Side-chain swaps in a minibinder against a formylmethanofuran dehydrogenase subunit E family protein

The target is a bacterial protein of the formylmethanofuran dehydrogenase subunit E family, with this sequence: MRTSNFVMTAGMAHRFAKVWVVMAICGFAPAPAGADELATKSAAAGDAATSRSHAGRNEWNRGREPKDWWNEIENRHGHVGPWNVLGYRMGKAILRECKAEWGDHSVVVTSHIPMRMPYSCILDGLAVGTGNSEGRLDLKSAEVASVEFMHISARPVDRSAKGVVLKPNPAFIRKIEGGTVKDLDRFSKDCEDAPEGELFSITSLPPGNAP

Its site spans several strands and the neighboring helices and loops. The 66-residue minibinder starts as: SRRRVRLADPDRLSASDRATLRRILRENGIDTSKISDKEIDQLAKAVVELYDTDELDVDVFVALFR

Here is the predicted structure of the unmutated complex.
Amino acid sequence: MRTSNFVMTAGMAHRFAKVWVVMAICGFAPAPAGADELATKSAAAGDAATSRSHAGRNEWNRGREPKDWWNEIENRHGHVGPWNVLGYRMGKAILRECKAEWGDHSVVVTSHIPMRMPYSCILDGLAVGTGNSEGRLDLKSAEVASVEFMHISARPVDRSAKGVVLKPNPAFIRKIEGGTVKDLDRFSKDCEDAPEGELFSITSLPPGNAP
Amino acid sequence: SRRRVRLADPDRLSASDRATLRRILRENGIDTSKISDKEIDQLAKAVVELYDTDELDVDVFVALFR
Repeated sequence: MRTSNFVMTAGMAHRFAKVWVVMAICGFAPAPAGADELATKSAAAGDAATSRSHAGRNEWNRGREPKDWWNEIENRHGHVGPWNVLGYRMGKAILRECKAEWGDHSVVVTSHIPMRMPYSCILDGLAVGTGNSEGRLDLKSAEVASVEFMHISARPVDRSAKGVVLKPNPAFIRKIEGGTVKDLDRFSKDCEDAPEGELFSITSLPPGNAP
Repeated sequence: SRRRVRLADPDRLSASDRATLRRILRENGIDTSKISDKEIDQLAKAVVELYDTDELDVDVFVALFR
């Protein structure tokens, strides 16, 4: 539905009148006629296939974490490499440290990497690991030129909550940079199996509202 | 301790701010001779933006170079 122009031309412009109109319009419309039937049919289809819903609810990706994350990376990326798995592992660590649920849109993740292959492949791993996406603006990129200074930052939308910065372990990065296409599967498995401390370090950020 | 450094312009560091940040890195055992001004500028901006402020958290900044 296209929101109509709400230029309030009422003759008495009080500060509080505009708040009422904005709150009443955004996202609270009751389900359209037929929504119960559509929701019923969609629920039945959802047991056999992913259903579509336009009921005006914004659940983000809650409850949709893939059981087979490796396959989900492959579907998104075309293959699974160590850079994807590193991104996935960092994504999972971000959710844990920020006390966020997969796909809940509660944390903004920014990847500070060279924006070229293979480093950009980290982004698809972060997307699968967190449920975040560039289109929802909860997965962002901010280029750094040097591989040595790559890092991933995560900041909760609730500024009173703690954030984190993850820095990929330089020794691990040098290892997978030194590989070829023949090492792809082996390095991906190494990244899947490695302790977190071999893959990256974590620095806690105090809440953004701290002085 | 949580040391902070105010940057005059986080989007374009002055030579004085760069020198201060390089000195802080060296005080923390980091060899700055192979770190470019561009890298200093990028990482300083990234750290300042984490708090949406003009003040740089030194502990976080140093951690990015280890």

All structures and binding outcomes here are computed, not measured. Initially, binder Ile35, Glu39, Leu43 and Phe65 gather around target Phe149. Binder Leu50 and Val60 meet target Leu205, while binder Arg2 and Tyr51 lie against target Pro206. Each design is made from the best so far, called the parent.

Relative to the starting parent, E39Q is predicted to bind better. In the binder's second helix, Glu39 hydrogen-bonds to target Ser146 and rests on Phe149; glutamine keeps only the Phe149 contact. A neutral amide may suit this aromatic neighbor, although binder Tyr51 also gains a hydrogen bond to the backbone of target Gly163. E39Q is carried forward.

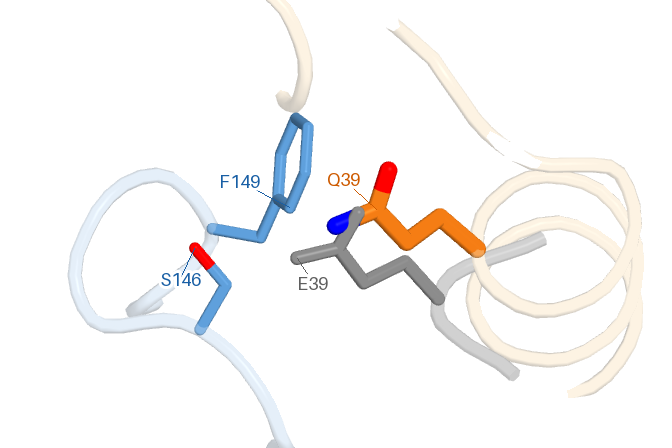
E39Q beside target Ser146 and Phe149, with the old side chain gray, the new one orange and target residues blue. These views use one predicted model apiece and draw its polar contacts as dashes; the text counts only contacts that most of the models share.

The Q42I design is predicted to be a greatly impaired binder. Binder Gln42 hydrogen-bonds to the backbone of target Glu143 and touches Val144. Isoleucine's side chain cannot form that bond, which may matter in this parent, but the variant has no reliable modelled placement.

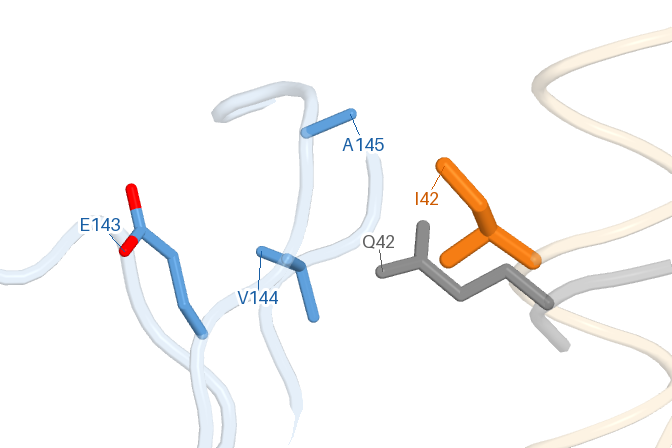
Q42I near target Glu143, Val144 and Ala145.

With Q42I and D59K together, the complex is expected to form far less readily. Asp59, in the binder's third helix, only grazes target Thr203. Lysine there does not rescue Q42I, and the binder's position is again uncertain.

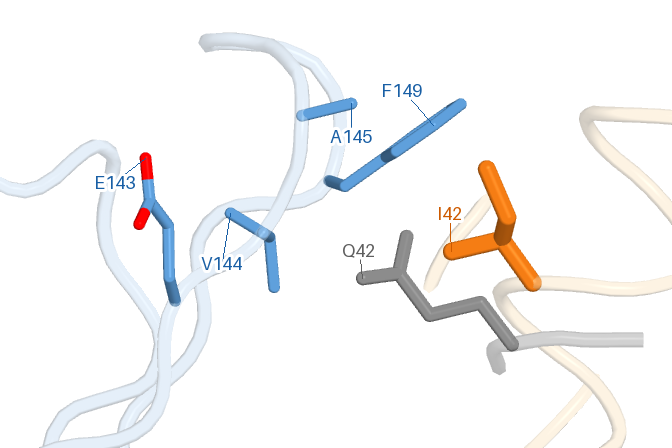
Q42I with target Glu143, Val144, Ala145 and Phe149.

Compared with the parent, L43R is predicted to bind far worse. Binder Leu43 makes a hydrophobic contact with target Phe149. A long, charged side chain may be hard to accommodate in this parent, though no dependable structure shows where it goes.

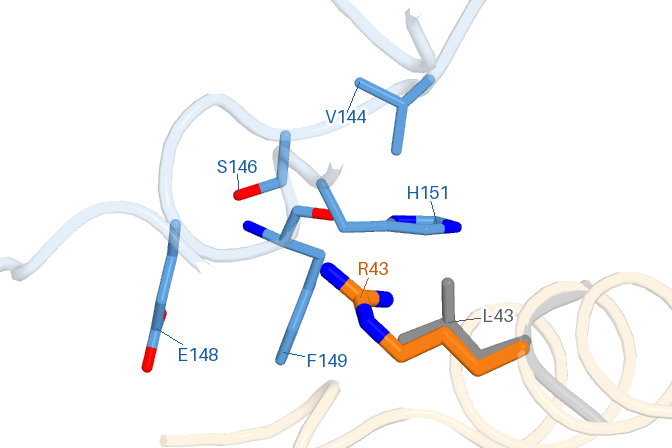
L43R overlaid on the parent's pose, near target Glu148, Phe149 and His151.

For the design combining Q39F, T53M and L64T, the prediction is much weaker binding. Binder Gln39 touches target Phe149, binder Thr53 has no lasting contact, and binder Leu64 rests on target His151 while its backbone hydrogen-bonds to Lys167. Threonine offers less hydrophobic surface than leucine, but the variant cannot be placed reliably and no swap can be singled out.

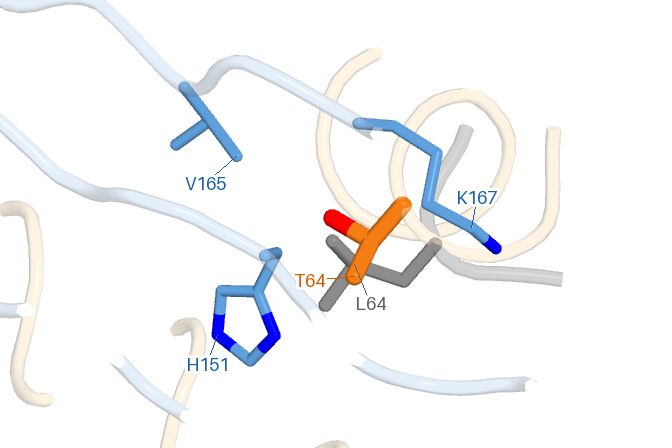
L64T overlaid on the parent's pose, near target His151, Val165 and Lys167.

If the binder takes E49D, Y51M and D59K, the complex is expected to form more readily. Binder Asp49 loses glutamate's marginal contact with target Arg155. Binder Met51 gives up tyrosine's contacts, including hydrogen bonds to target Arg159, Ala161 and Gly163, and settles on Pro206. Binder Lys59 now lies against target Thr203, and binder Arg2 gains a hydrogen bond to target Ser204. A closer fit along this stretch may explain the gain, which belongs to the group. All three swaps are kept.

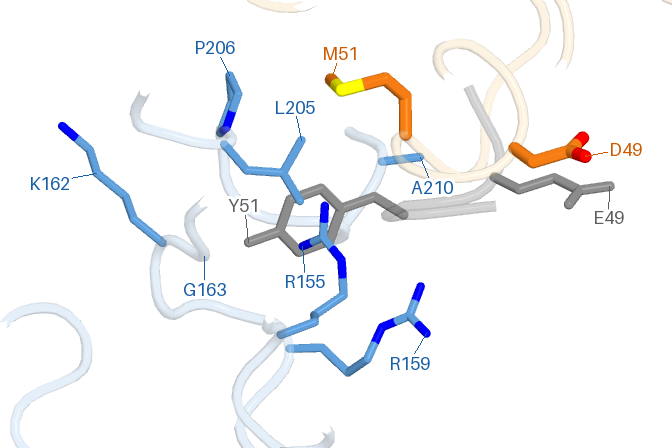
Y51M and E49D among target Arg155, Arg159, Gly163, Leu205 and Pro206.

Against this new parent, R2K with R4Q and V60T is predicted to bind far worse. Binder Arg2 hydrogen-bonds to the backbone and side chain of target Ser204 and leans on Pro206; lysine holds none of these contacts. Binder position 4 stays peripheral, while Thr60 moves closer to target Val165 and Leu205. The loss at position 2 is a plausible contributor.

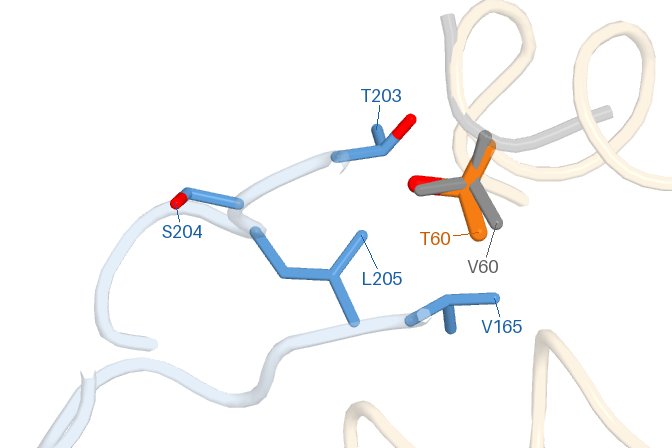
V60T near target Val165, Thr203, Ser204 and Leu205.

The design with R4D, L50F and L64M is predicted to be severely impaired. Binder Leu50 fits against target Ser153 and Leu205, where a phenyl ring may be too bulky. The other swaps alter the residues that brush target Pro206 and cover His151. Without a trustworthy model of the complex, the cause remains open.

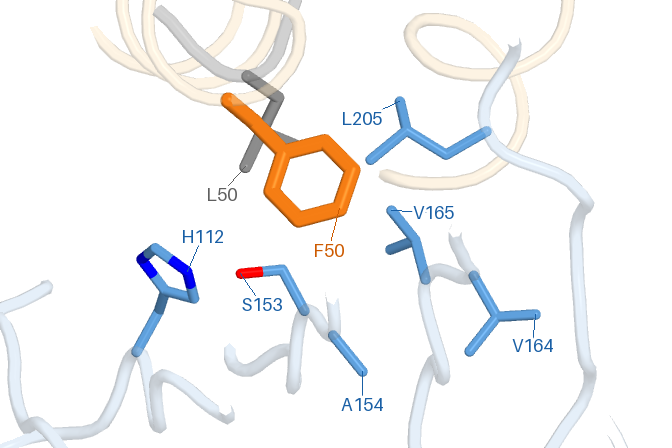
L50F overlaid on the parent's pose, among target His112, Ser153, Val165 and Leu205.

After Q39R, the complex is expected to form about as readily. Both side chains lie on target Phe149, suggesting that either can supply the carbon surface this contact needs. Elsewhere, binder Gln42 gains contact with that ring as binder Phe65 loses it. The parent keeps Gln39.

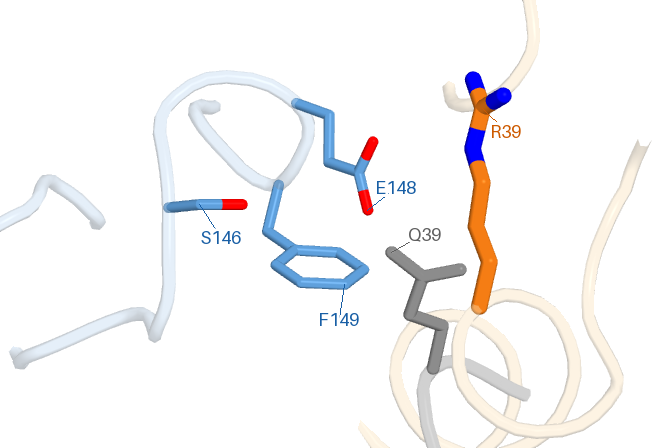
Q39R beside target Ser146, Glu148 and Phe149.

Relative to the parent, L50V with K59M and R66L is computed to bind far worse. Binder Val50 retains leucine's partners and adds target Val165, binder Met59 still meets target Thr203, and binder position 66 stays marginal. Binder Arg2 and Phe65 slip off target Pro206 and Phe149, respectively, but other contacts appear. The contacts do not clearly explain so large a loss.

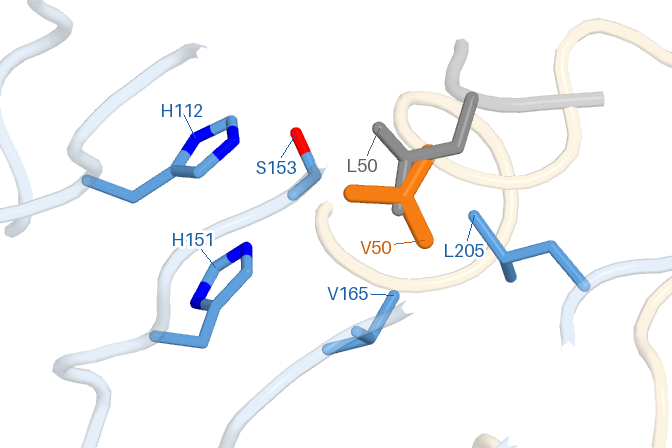
L50V among target His151, Ser153, Val165 and Leu205.

The R2H design is predicted to be a weaker binder. Histidine preserves the contact with target Pro206 but loses the hydrogen bonds to Ser204. This isolated swap suggests that arginine's reach and hydrogen-bonding guanidinium group matter beyond simple packing.

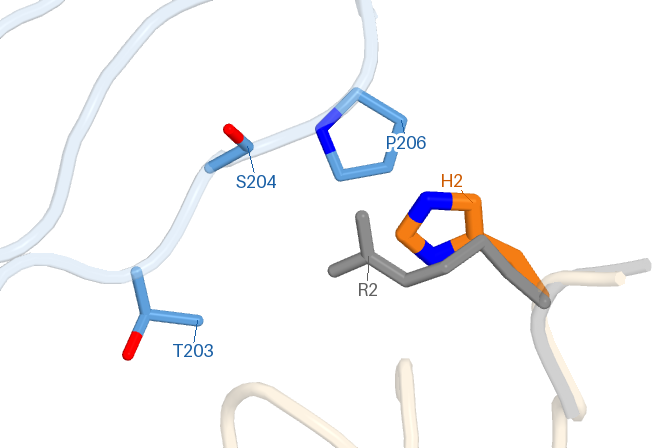
R2H near target Thr203, Ser204 and Pro206.

If the binder takes Q42I and L43R together, the complex is expected to form far more readily. In this parent, binder Gln42 has no stable target contact, whereas Ile42 lies on target Phe149. Binder Arg43 keeps leucine's contact with that ring and adds a hydrogen bond to the backbone of target Glu148. These gains apparently outweigh lost contacts at binder Leu50, Leu64 and Phe65. Each swap alone was strongly disfavored in an earlier parent, so the reversal may reflect cooperation, the intervening swaps, or both. The pair is carried forward.

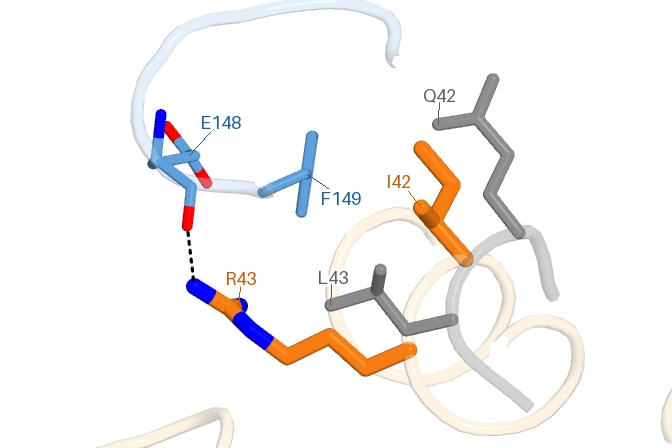
L43R and Q42I beside target Glu148 and Phe149.

Compared with the updated parent, R2K is predicted to bind worse. Lysine again loses the contacts with target Ser204 and Pro206, so positive charge alone appears insufficient. Binder Gln39 also leaves target Phe149, and binder Arg43 comes near the like charge of target Lys167.

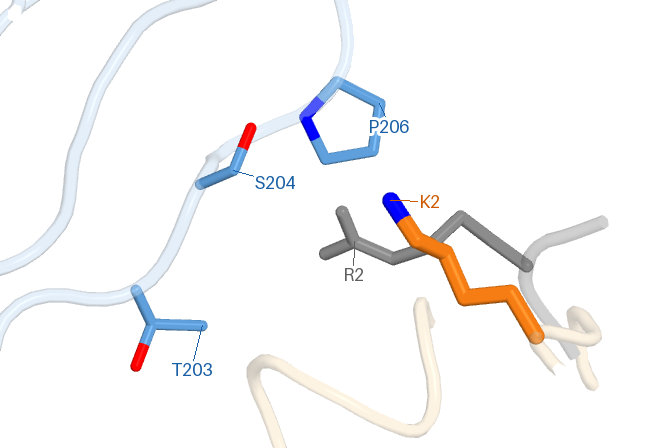
R2K near target Thr203, Ser204 and Pro206.

For the design with R4N, L50M and A63K, the prediction is greatly impaired binding. Binder Arg4 is peripheral, but Leu50 and Ala63 sit against target Leu205 and Thr203, respectively. Lysine could crowd the space that alanine fills, or methionine could fit poorly; the modelled arrangement is too uncertain to decide.

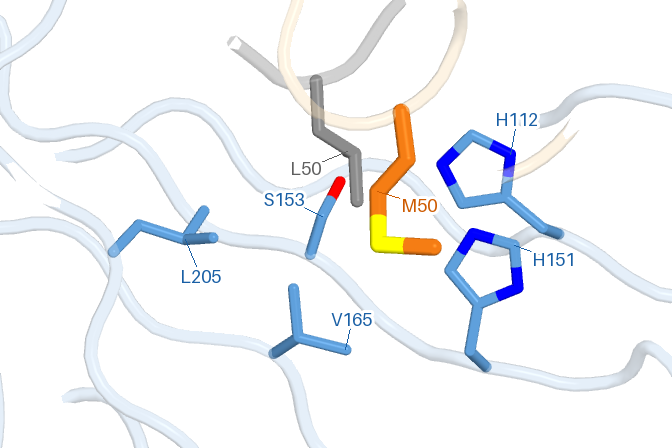
L50M among target His151, Ser153, Val165 and Leu205.

With A8G and A15D, the complex is expected to form about as readily. These binder positions, in a loop and the first helix, make no persistent target contact before or after, consistent with the neutral result. Neither swap is kept.

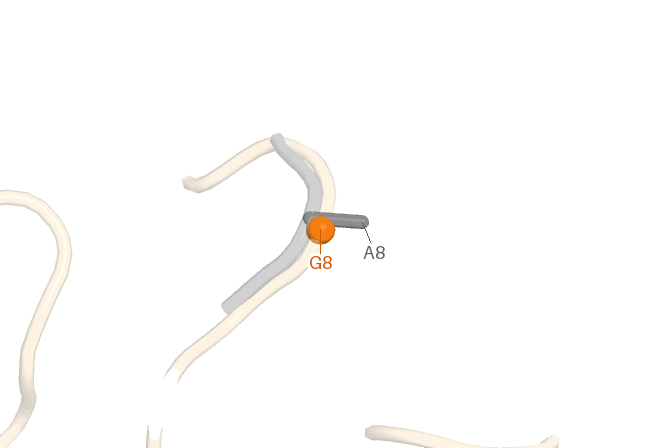
A8G, with no target residue close enough to draw.

The best design overall carries E39Q, Q42I, L43R, E49D, Y51M and D59K. It has a confidently modelled interface and is predicted to bind far better than the start. Its sequence is: SRRRVRLADPDRLSASDRATLRRILRENGIDTSKISDKQIDIRAKAVVDLMDTDELDVKVFVALFR

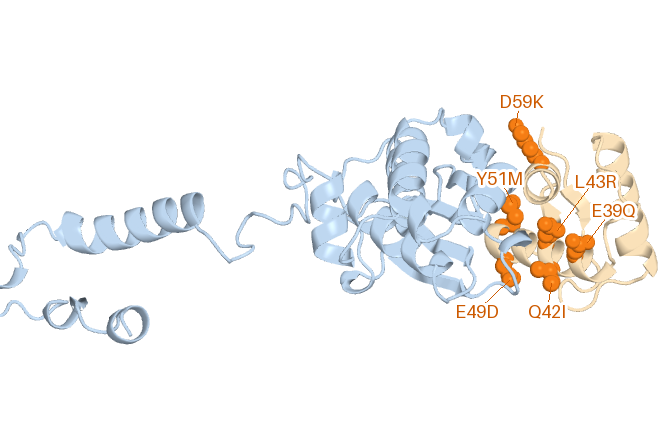
The whole final complex, with the target pale blue, the binder pale orange and side chains that differ from the start as orange spheres.

The predictions favor a binder that engages both target Phe149 and the stretch from Thr203 to Pro206. Around Phe149, they favor glutamine over glutamate at binder position 39, where arginine also appears tolerated. They favor hydrophobic Ile42 paired with Arg43, which both touches the ring and hydrogen-bonds to the backbone of target Glu148. That pair is supported only alongside binder Asp49, Met51 and Lys59.

Along the other stretch, binder position 2 is best left as arginine, which hydrogen-bonds to target Ser204 where lysine and histidine do not. Binder Met51 and Asp57 lie against target Pro206, and binder Lys59 and the small Ala63 against target Thr203. Binder Leu50 and Leu64 supply aliphatic contacts to target Leu205 and His151, respectively, and the Leu50 backbone hydrogen-bonds to target Arg155. The predictions argue against replacing Arg2 or introducing Q42I or L43R separately. They also suggest keeping Leu50, Val60, Ala63 and Leu64, although those binder residues were changed only in combination with others.